Editing a nanobody against a copper ion binding protein from Cytophagales

The starting design is a 113-residue nanobody that lies across a helix, a strand and nearby loops of its target, a copper ion binding protein from Cytophagales. Structures and outcomes alike are computed rather than measured, so every statement about binding is a prediction from a modelled interface.

Target sequence: MIDLKVSDWPGQSDIFQTVEFQTIELPVKGMTCSGCESHVTHAVGELAGVKEVKASYEKGNAIVKYDPDKVEKDKIVEAINKTGYKVVEKPNNQ

Starting nanobody: EVQLVESGGGVVQPGGSLRLSCVASRIAFSENNMAWYRQTPGNQRDWLATIDTDGDTHYADSVKGRFTVSRDNAKNTVYLQMNSLRPEDTALYYCRDNYDGYWGQGTLVTVSS

A model of the two together, with the target as the first chain:
Amino acid sequence: MIDLKVSDWPGQSDIFQTVEFQTIELPVKGMTCSGCESHVTHAVGELAGVKEVKASYEKGNAIVKYDPDKVEKDKIVEAINKTGYKVVEKPNNQ
Amino acid sequence: EVQLVESGGGVVQPGGSLRLSCVASRIAFSENNMAWYRQTPGNQRDWLATIDTDGDTHYADSVKGRFTVSRDNAKNTVYLQMNSLRPEDTALYYCRDNYDGYWGQGTLVTVSS
């Protein structure tokens, strides 16, 4: 019978490495009101691994801070598009 | 084991107020966005409010101006102040650790005359 000992297990990402968040700006068309911002913020923010979401209908964007080991950029884009608003994927210098 | 325990639900008349609490354990509470949802029988959970680690808040249109989310990081607790309650606010209310994806067990709110 093998017993697993966790007396000296590293913490999740804290011991091996600092979590490296990425921040992206996604241009978003179709947001015309403050309710639209909340809809986008909710859709993206409920993805596990998303640390922060700032959506602005006035600027027409969503700024997302996330853990790339837990969630991919494509999932974030998909979540916004499912709200009925549209990420406009022009190259953002990347 | 991670636990999110909601409390403060009950029966209230229309126009009344309730304050819900959600106490978190075994998570890095101060570093995680926290949210409130509600659910009626036979329906999906509806998002209500989110509070981020910096204290910024976001609300669904249906509750904006009536509900206020807040947090006390020293107590590992997130709150939902619900004012001007309506019969359609009757639901099971859940808190969620959005960053990690954990759910609480829910607390029932009934708004009935």

Residues are numbered sequentially along each chain, without an antibody scheme. The nanobody's framework meets the helix: Tyr37 and Trp47 rest on target His42, and Tyr37 hydrogen-bonds to target Glu46. In CDR1, Glu31 and Asn33 hydrogen-bond to target Lys51 on the strand. CDR2 offers Asp52 and Asp56 to target Lys54, while CDR3 sets Tyr99 among the loops and pairs Asp100 with target Lys70. Each step edits the nanobody and is compared with the current lead, initially this design.

Step 1. With Asp56→Tyr, Asn98→Ile and Tyr99→Arg, the design underperforms in silico and has no reliable pose. Asp56 had formed a salt bridge with target Lys54, and Asn98 had rested on target Glu46. Tyr99 had packed against target Phe21, Gly49, Val50, Lys51 and Lys70, hydrogen-bonding to Asp67 and, through its backbone, to Gly49. Arginine may suit that lysine-flanked site poorly, but the edits cannot be separated.

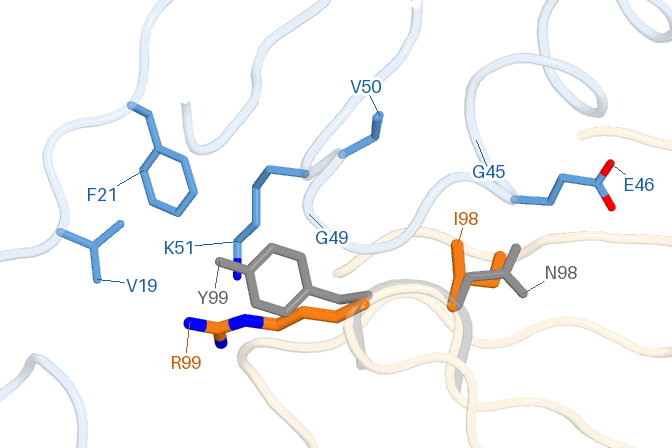
Tyr99→Arg and Asn98→Ile, overlaid on the earlier pose near target Phe21, Glu46 and Lys51, with old side chains gray, new ones orange and target residues blue. Dashes in these pictures mark polar contacts in a single prediction; the text follows the consensus of the predictions, so the two can differ.

Step 2. Asn32→Asp, His58→Gln and Asn98→Tyr lower predicted affinity, leaving the placement uncertain. In the lead, Asn32 grazes target Lys51, His58 lies on target Thr41, and Asn98 on target Glu46. Losing the histidine ring or crowding the helix with tyrosine could be responsible.

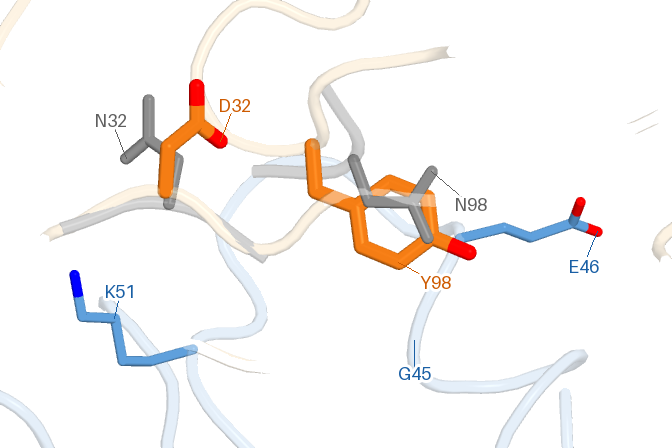
Asn98→Tyr and Asn32→Asp, overlaid on the earlier pose beside target Gly45, Glu46 and Lys51.

Step 3. The combination of Asp56→Ala, Arg96→Tyr and Tyr99→Lys underperforms in silico, with no dependable pose. It removes a salt bridge to target Lys54, the arginine that hydrogen-bonds to the target's Glu46 backbone, and the ring at 99. Any of these losses might matter, and the starting design remains the current lead.

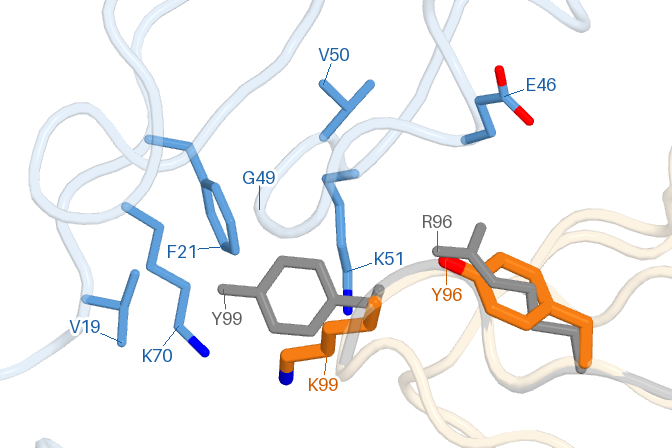
Tyr99→Lys and Arg96→Tyr, overlaid on the earlier pose near target Phe21, Glu46 and Lys70.

Step 4. Thr50→Arg, in CDR2, raises predicted affinity and becomes the current lead. Threonine made no lasting contact, whereas arginine lies against target Thr41 and Gly45 and hydrogen-bonds to the Gly45 backbone. Its length probably helps, since glycine leaves the helix backbone exposed to a donor that can reach it. Nanobody His58 also gains a hydrogen bond to target Ser38, while Tyr99 stops packing on target Lys70.

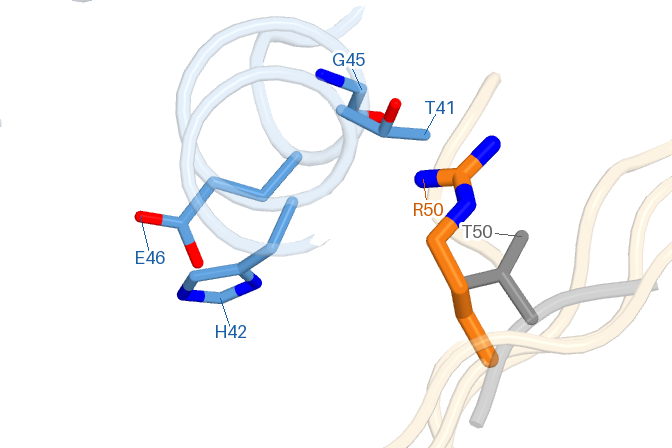
Thr50→Arg beside target Thr41, His42, Gly45 and Glu46.

Step 5. After Arg50→Thr and Tyr99→Phe, predicted affinity falls sharply and no pose is trustworthy. Reverting position 50 gives up the arginine's helix contacts and leaves the starting design minus only the Tyr99 hydroxyl. Since that design has a defined pose, the hydroxyl, which there bonds to target Asp67, appears important.

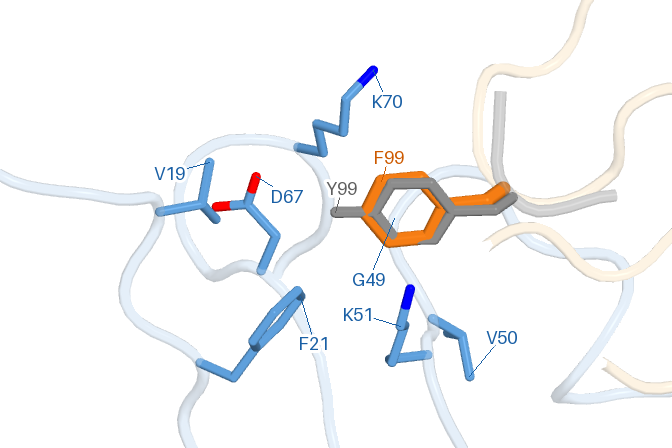
Tyr99→Phe among target Phe21, Gly49, Val50, Lys51, Asp67 and Lys70.

Step 6. Thr57→Pro with Tyr99→Phe underperforms badly in silico, and the model cannot place it with confidence. Thr57 has no stable target contact, though proline could distort CDR2. Phenylalanine keeps the ring that packed on target Phe21, so an aromatic ring alone may be insufficient.

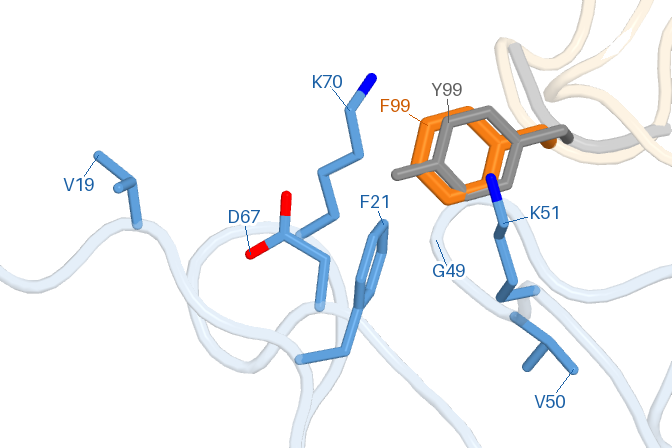
Tyr99→Phe with target Phe21, Val50, Asp67 and Lys70.

Step 7. Asp54→Asn and Asp100→Leu bring a large fall in predicted affinity, without a settled pose. In the current lead, Asp54 sits near the like-charged target Glu52 but pairs with target Lys54, and Asp100 pairs with target Lys70. Removing both salt bridges may outweigh any relief from repulsion.

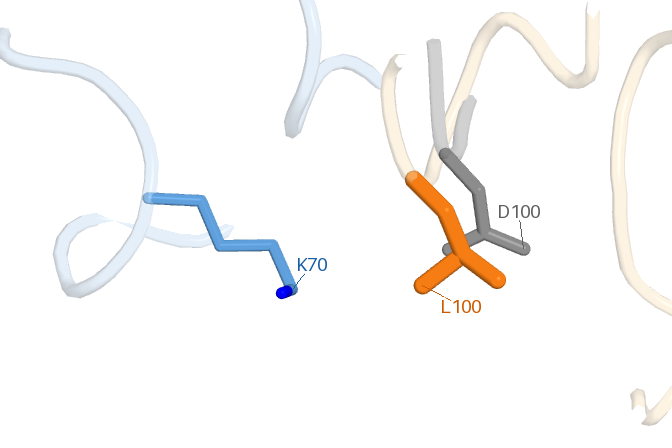
Asp100→Leu beside target Lys70.

Step 8. For Tyr99→Phe plus Asp100→Met, predicted affinity drops steeply and the binding geometry is unresolved. These neighbours had packed against the target's loops and paired with its Lys70, respectively. Making both nonpolar plausibly suits that partly charged surface poorly.

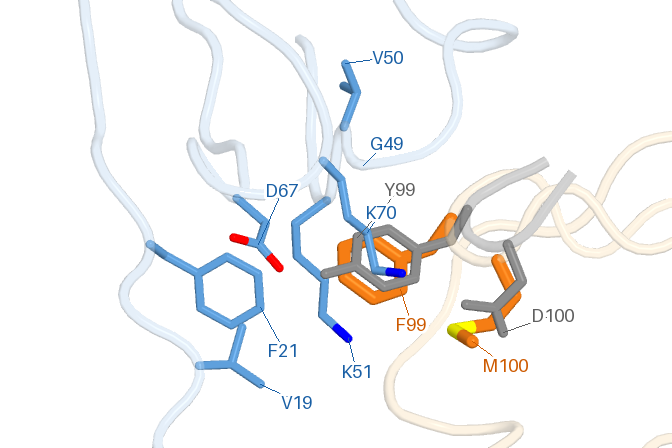
Tyr99→Phe and Asp100→Met near target Phe21, Asp67 and Lys70.

Step 9. A variant carrying Asp54→Lys, His58→Asp and Tyr99→Phe falls far behind the lead in silico and lacks a credible pose. Lysine could complement target Glu52, but would repel target Lys54, the aspartate's former partner. Aspartate at 58 replaces a ring resting on target Ser38 and Thr41, and the recurring phenylalanine obscures both effects.

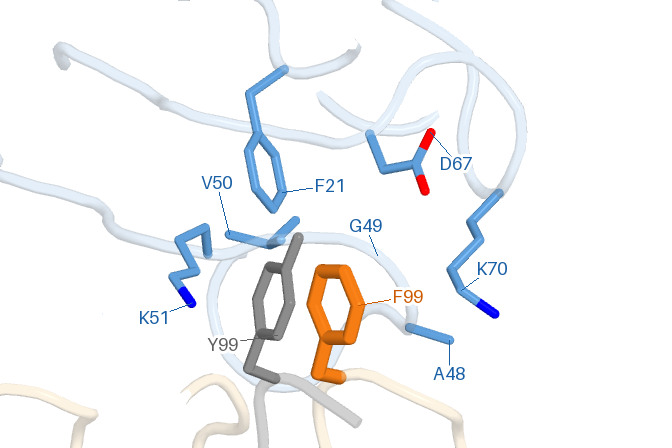
Tyr99→Phe near target Phe21, Ala48, Gly49 and Asp67.

Step 10. Arg50→Lys and Asp100→Asn cut predicted affinity heavily, and no convincing pose emerges. Lysine retains the charge but lacks the broad, hydrogen-bonding guanidinium group of the arginine that met target Thr41 and Gly45. Asparagine cannot keep the salt bridge to target Lys70. Either change could contribute.

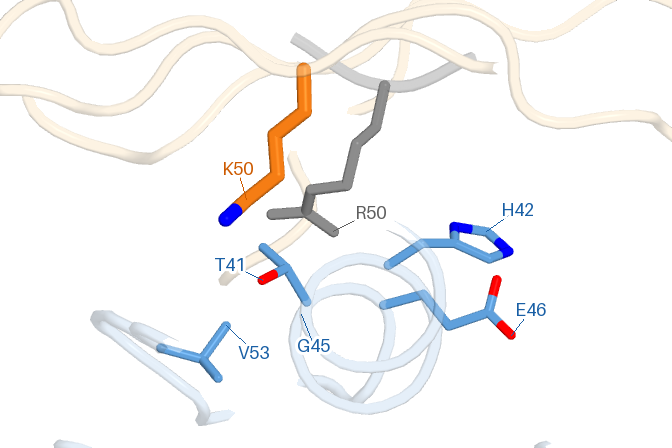
Arg50→Lys beside target Thr41, His42, Gly45 and Glu46.

Step 11. With Asp54→Ser, Tyr99→Phe and Asp100→Tyr, the nanobody underperforms by a wide margin in silico, its position undetermined. The salt bridges to target Lys54 and Lys70 are removed along with the hydroxyl at 99, so no single cause stands out. The design from step 4 remains the lead.

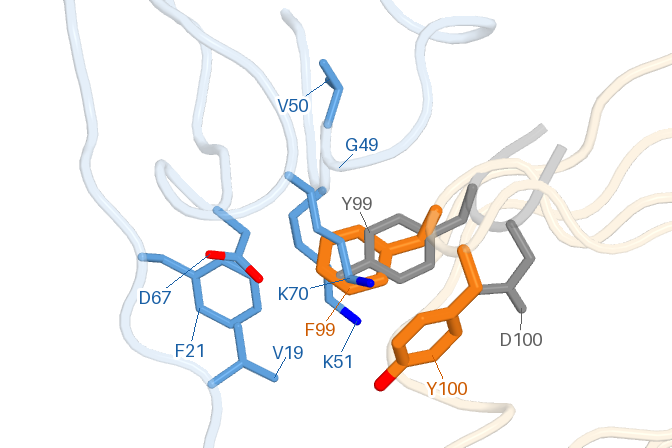
Tyr99→Phe and Asp100→Tyr near target Phe21, Asp67 and Lys70.

Step 12. Asp54→His and His58→Ile outperform the current lead in silico, and both are carried forward. Histidine gives up the salt bridge to target Lys54 but hydrogen-bonds to target Glu52, replacing a likely repulsion. Isoleucine loses the hydrogen bond to target Ser38, yet its branched, nonpolar side chain covers Ser38, Thr41 and now His42. Either may drive the gain. Nanobody Asn33 adds a bond to the target's Val50 backbone, while Arg50 loses its helix contacts.

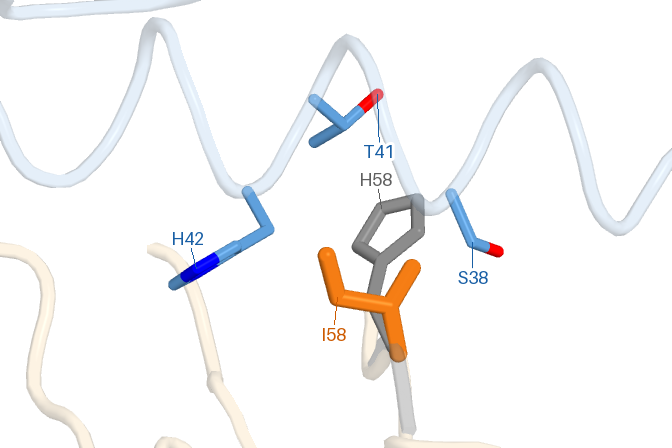
His58→Ile against target Ser38, Thr41 and His42.

Step 13. Glu31→Asp, Met34→Phe and Asp100→Asn leave predicted affinity essentially unchanged, and are not kept. Residue 31 retains its backbone hydrogen bond to target Lys51, which needs no particular side chain, and residue 34 still has no lasting contact. Asn100 only brushes target Ala48 and Lys70. The salt bridge at 100 thus seems dispensable here, casting some suspicion on Arg50→Lys in step 10.

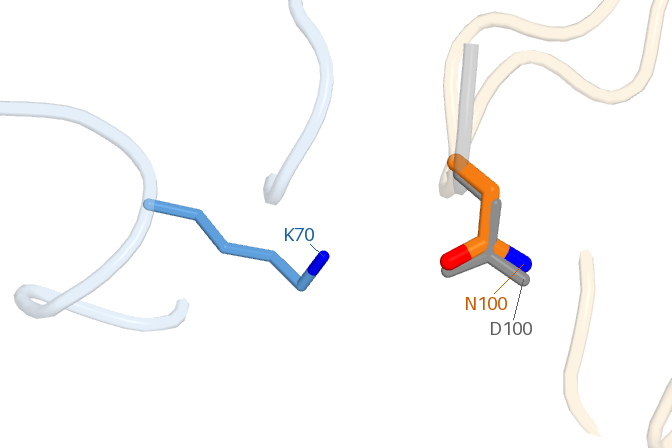
Asp100→Asn beside target Lys70.

Step 14. Thr53→Leu with Asp100→Asn raises predicted affinity, giving a new lead. Threonine had no steady partner, but leucine packs on target Glu52, as nanobody His54 now does too. Asn100 trades the salt bridge for a hydrogen bond to target Lys70. Because the previous step included this asparagine without gain, leucine is the likelier contributor, perhaps by covering the glutamate's nonpolar stem, though neither edit is tested alone.

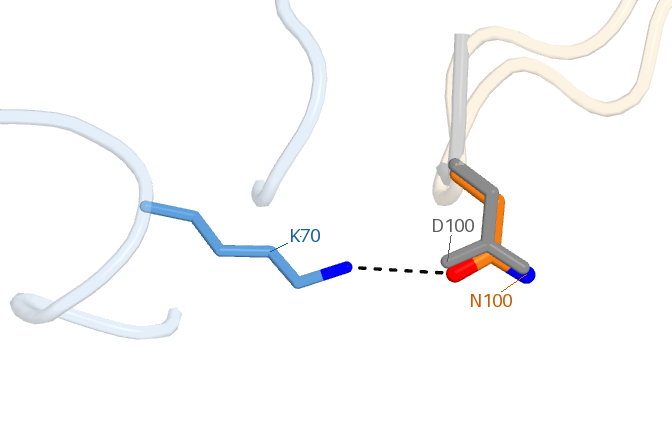
Asp100→Asn with target Lys70.

Step 15. Together, Ala28→Asp, Met34→Phe and Gly101→Val outperform the lead in silico and are retained. Glycine only skimmed target Ala48, whereas valine packs against it, a natural pairing of small nonpolar groups. Nanobody Glu31 also gains a salt bridge to target Lys51. Positions 28 and 34 lack stable target contacts before and after, so the contacts cannot show what they add.

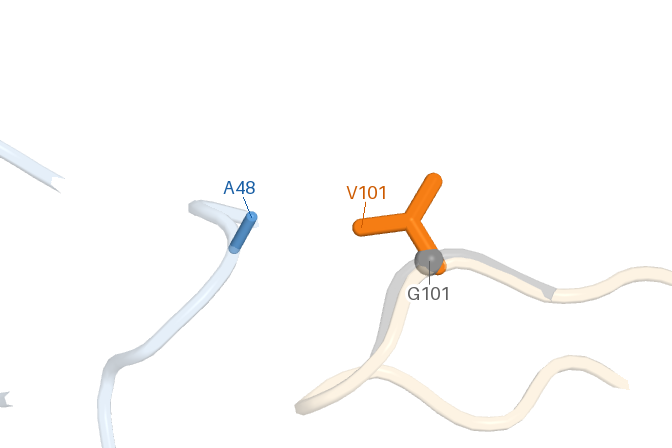
Gly101→Val beside target Ala48.

Step 16. Asn33→Tyr alone causes a steep fall in predicted affinity, with no reliable pose. The asparagine had hydrogen-bonded to the backbone of target Val50 and Lys51. A compact amide can both donate and accept such bonds, and a bulky ring probably cannot fit so close to the strand. The edit is discarded.

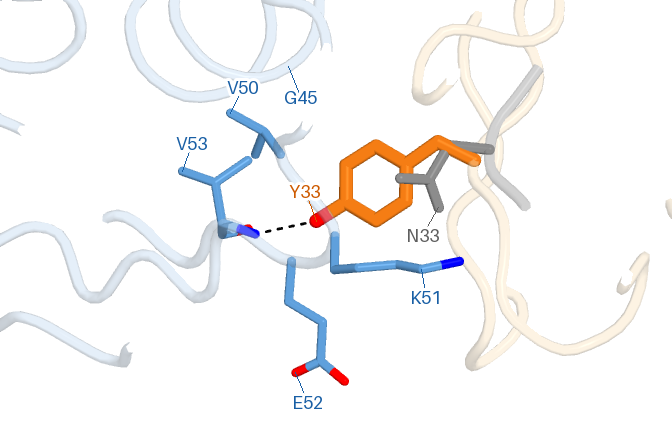
Asn33→Tyr near target Val50, Lys51, Glu52 and Val53.

The best design overall is that of step 15, which far outperforms the start in silico and has a confidently predicted interface. It carries Ala28→Asp, Met34→Phe, Thr50→Arg, Thr53→Leu, Asp54→His, His58→Ile, Asp100→Asn and Gly101→Val.

Final nanobody: EVQLVESGGGVVQPGGSLRLSCVASRIDFSENNFAWYRQTPGNQRDWLARIDLHGDTIYADSVKGRFTVSRDNAKNTVYLQMNSLRPEDTALYYCRDNYNVYWGQGTLVTVSS

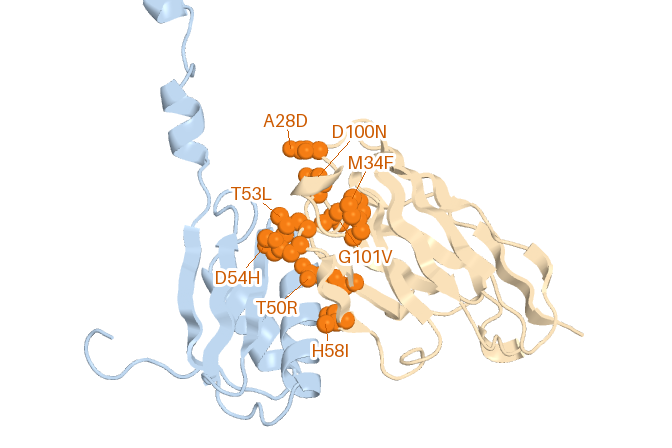
The final complex, with the target pale blue, the nanobody pale orange and side chains that differ from the start as orange spheres.

Along the target's strand and the loop before it, the predictions favor a small amide at nanobody position 33 for the Val50 and Lys51 backbone, and Glu31 opposite Lys51. Target Glu52 is served by nonpolar packing from Leu53 and a hydrogen bond from His54. On the helix, they favor Ile58 over target Ser38, Thr41 and His42, with Trp47 on His42 and with Tyr37 and Arg96 bonding to Glu46. Arg50 helps when introduced, although its contacts do not persist. Among the loops, they favor Tyr99 against target Phe21 and its neighbours, and Val101 against Ala48, while position 100 tolerates asparagine.

The predictions argue against bulk at 33 and against replacing Tyr99, even with phenylalanine: every such variant loses its pose, although each carries other edits too. Large nonpolar or aromatic residues at 100 also appear only in underperforming combinations, which is weaker grounds for avoiding them.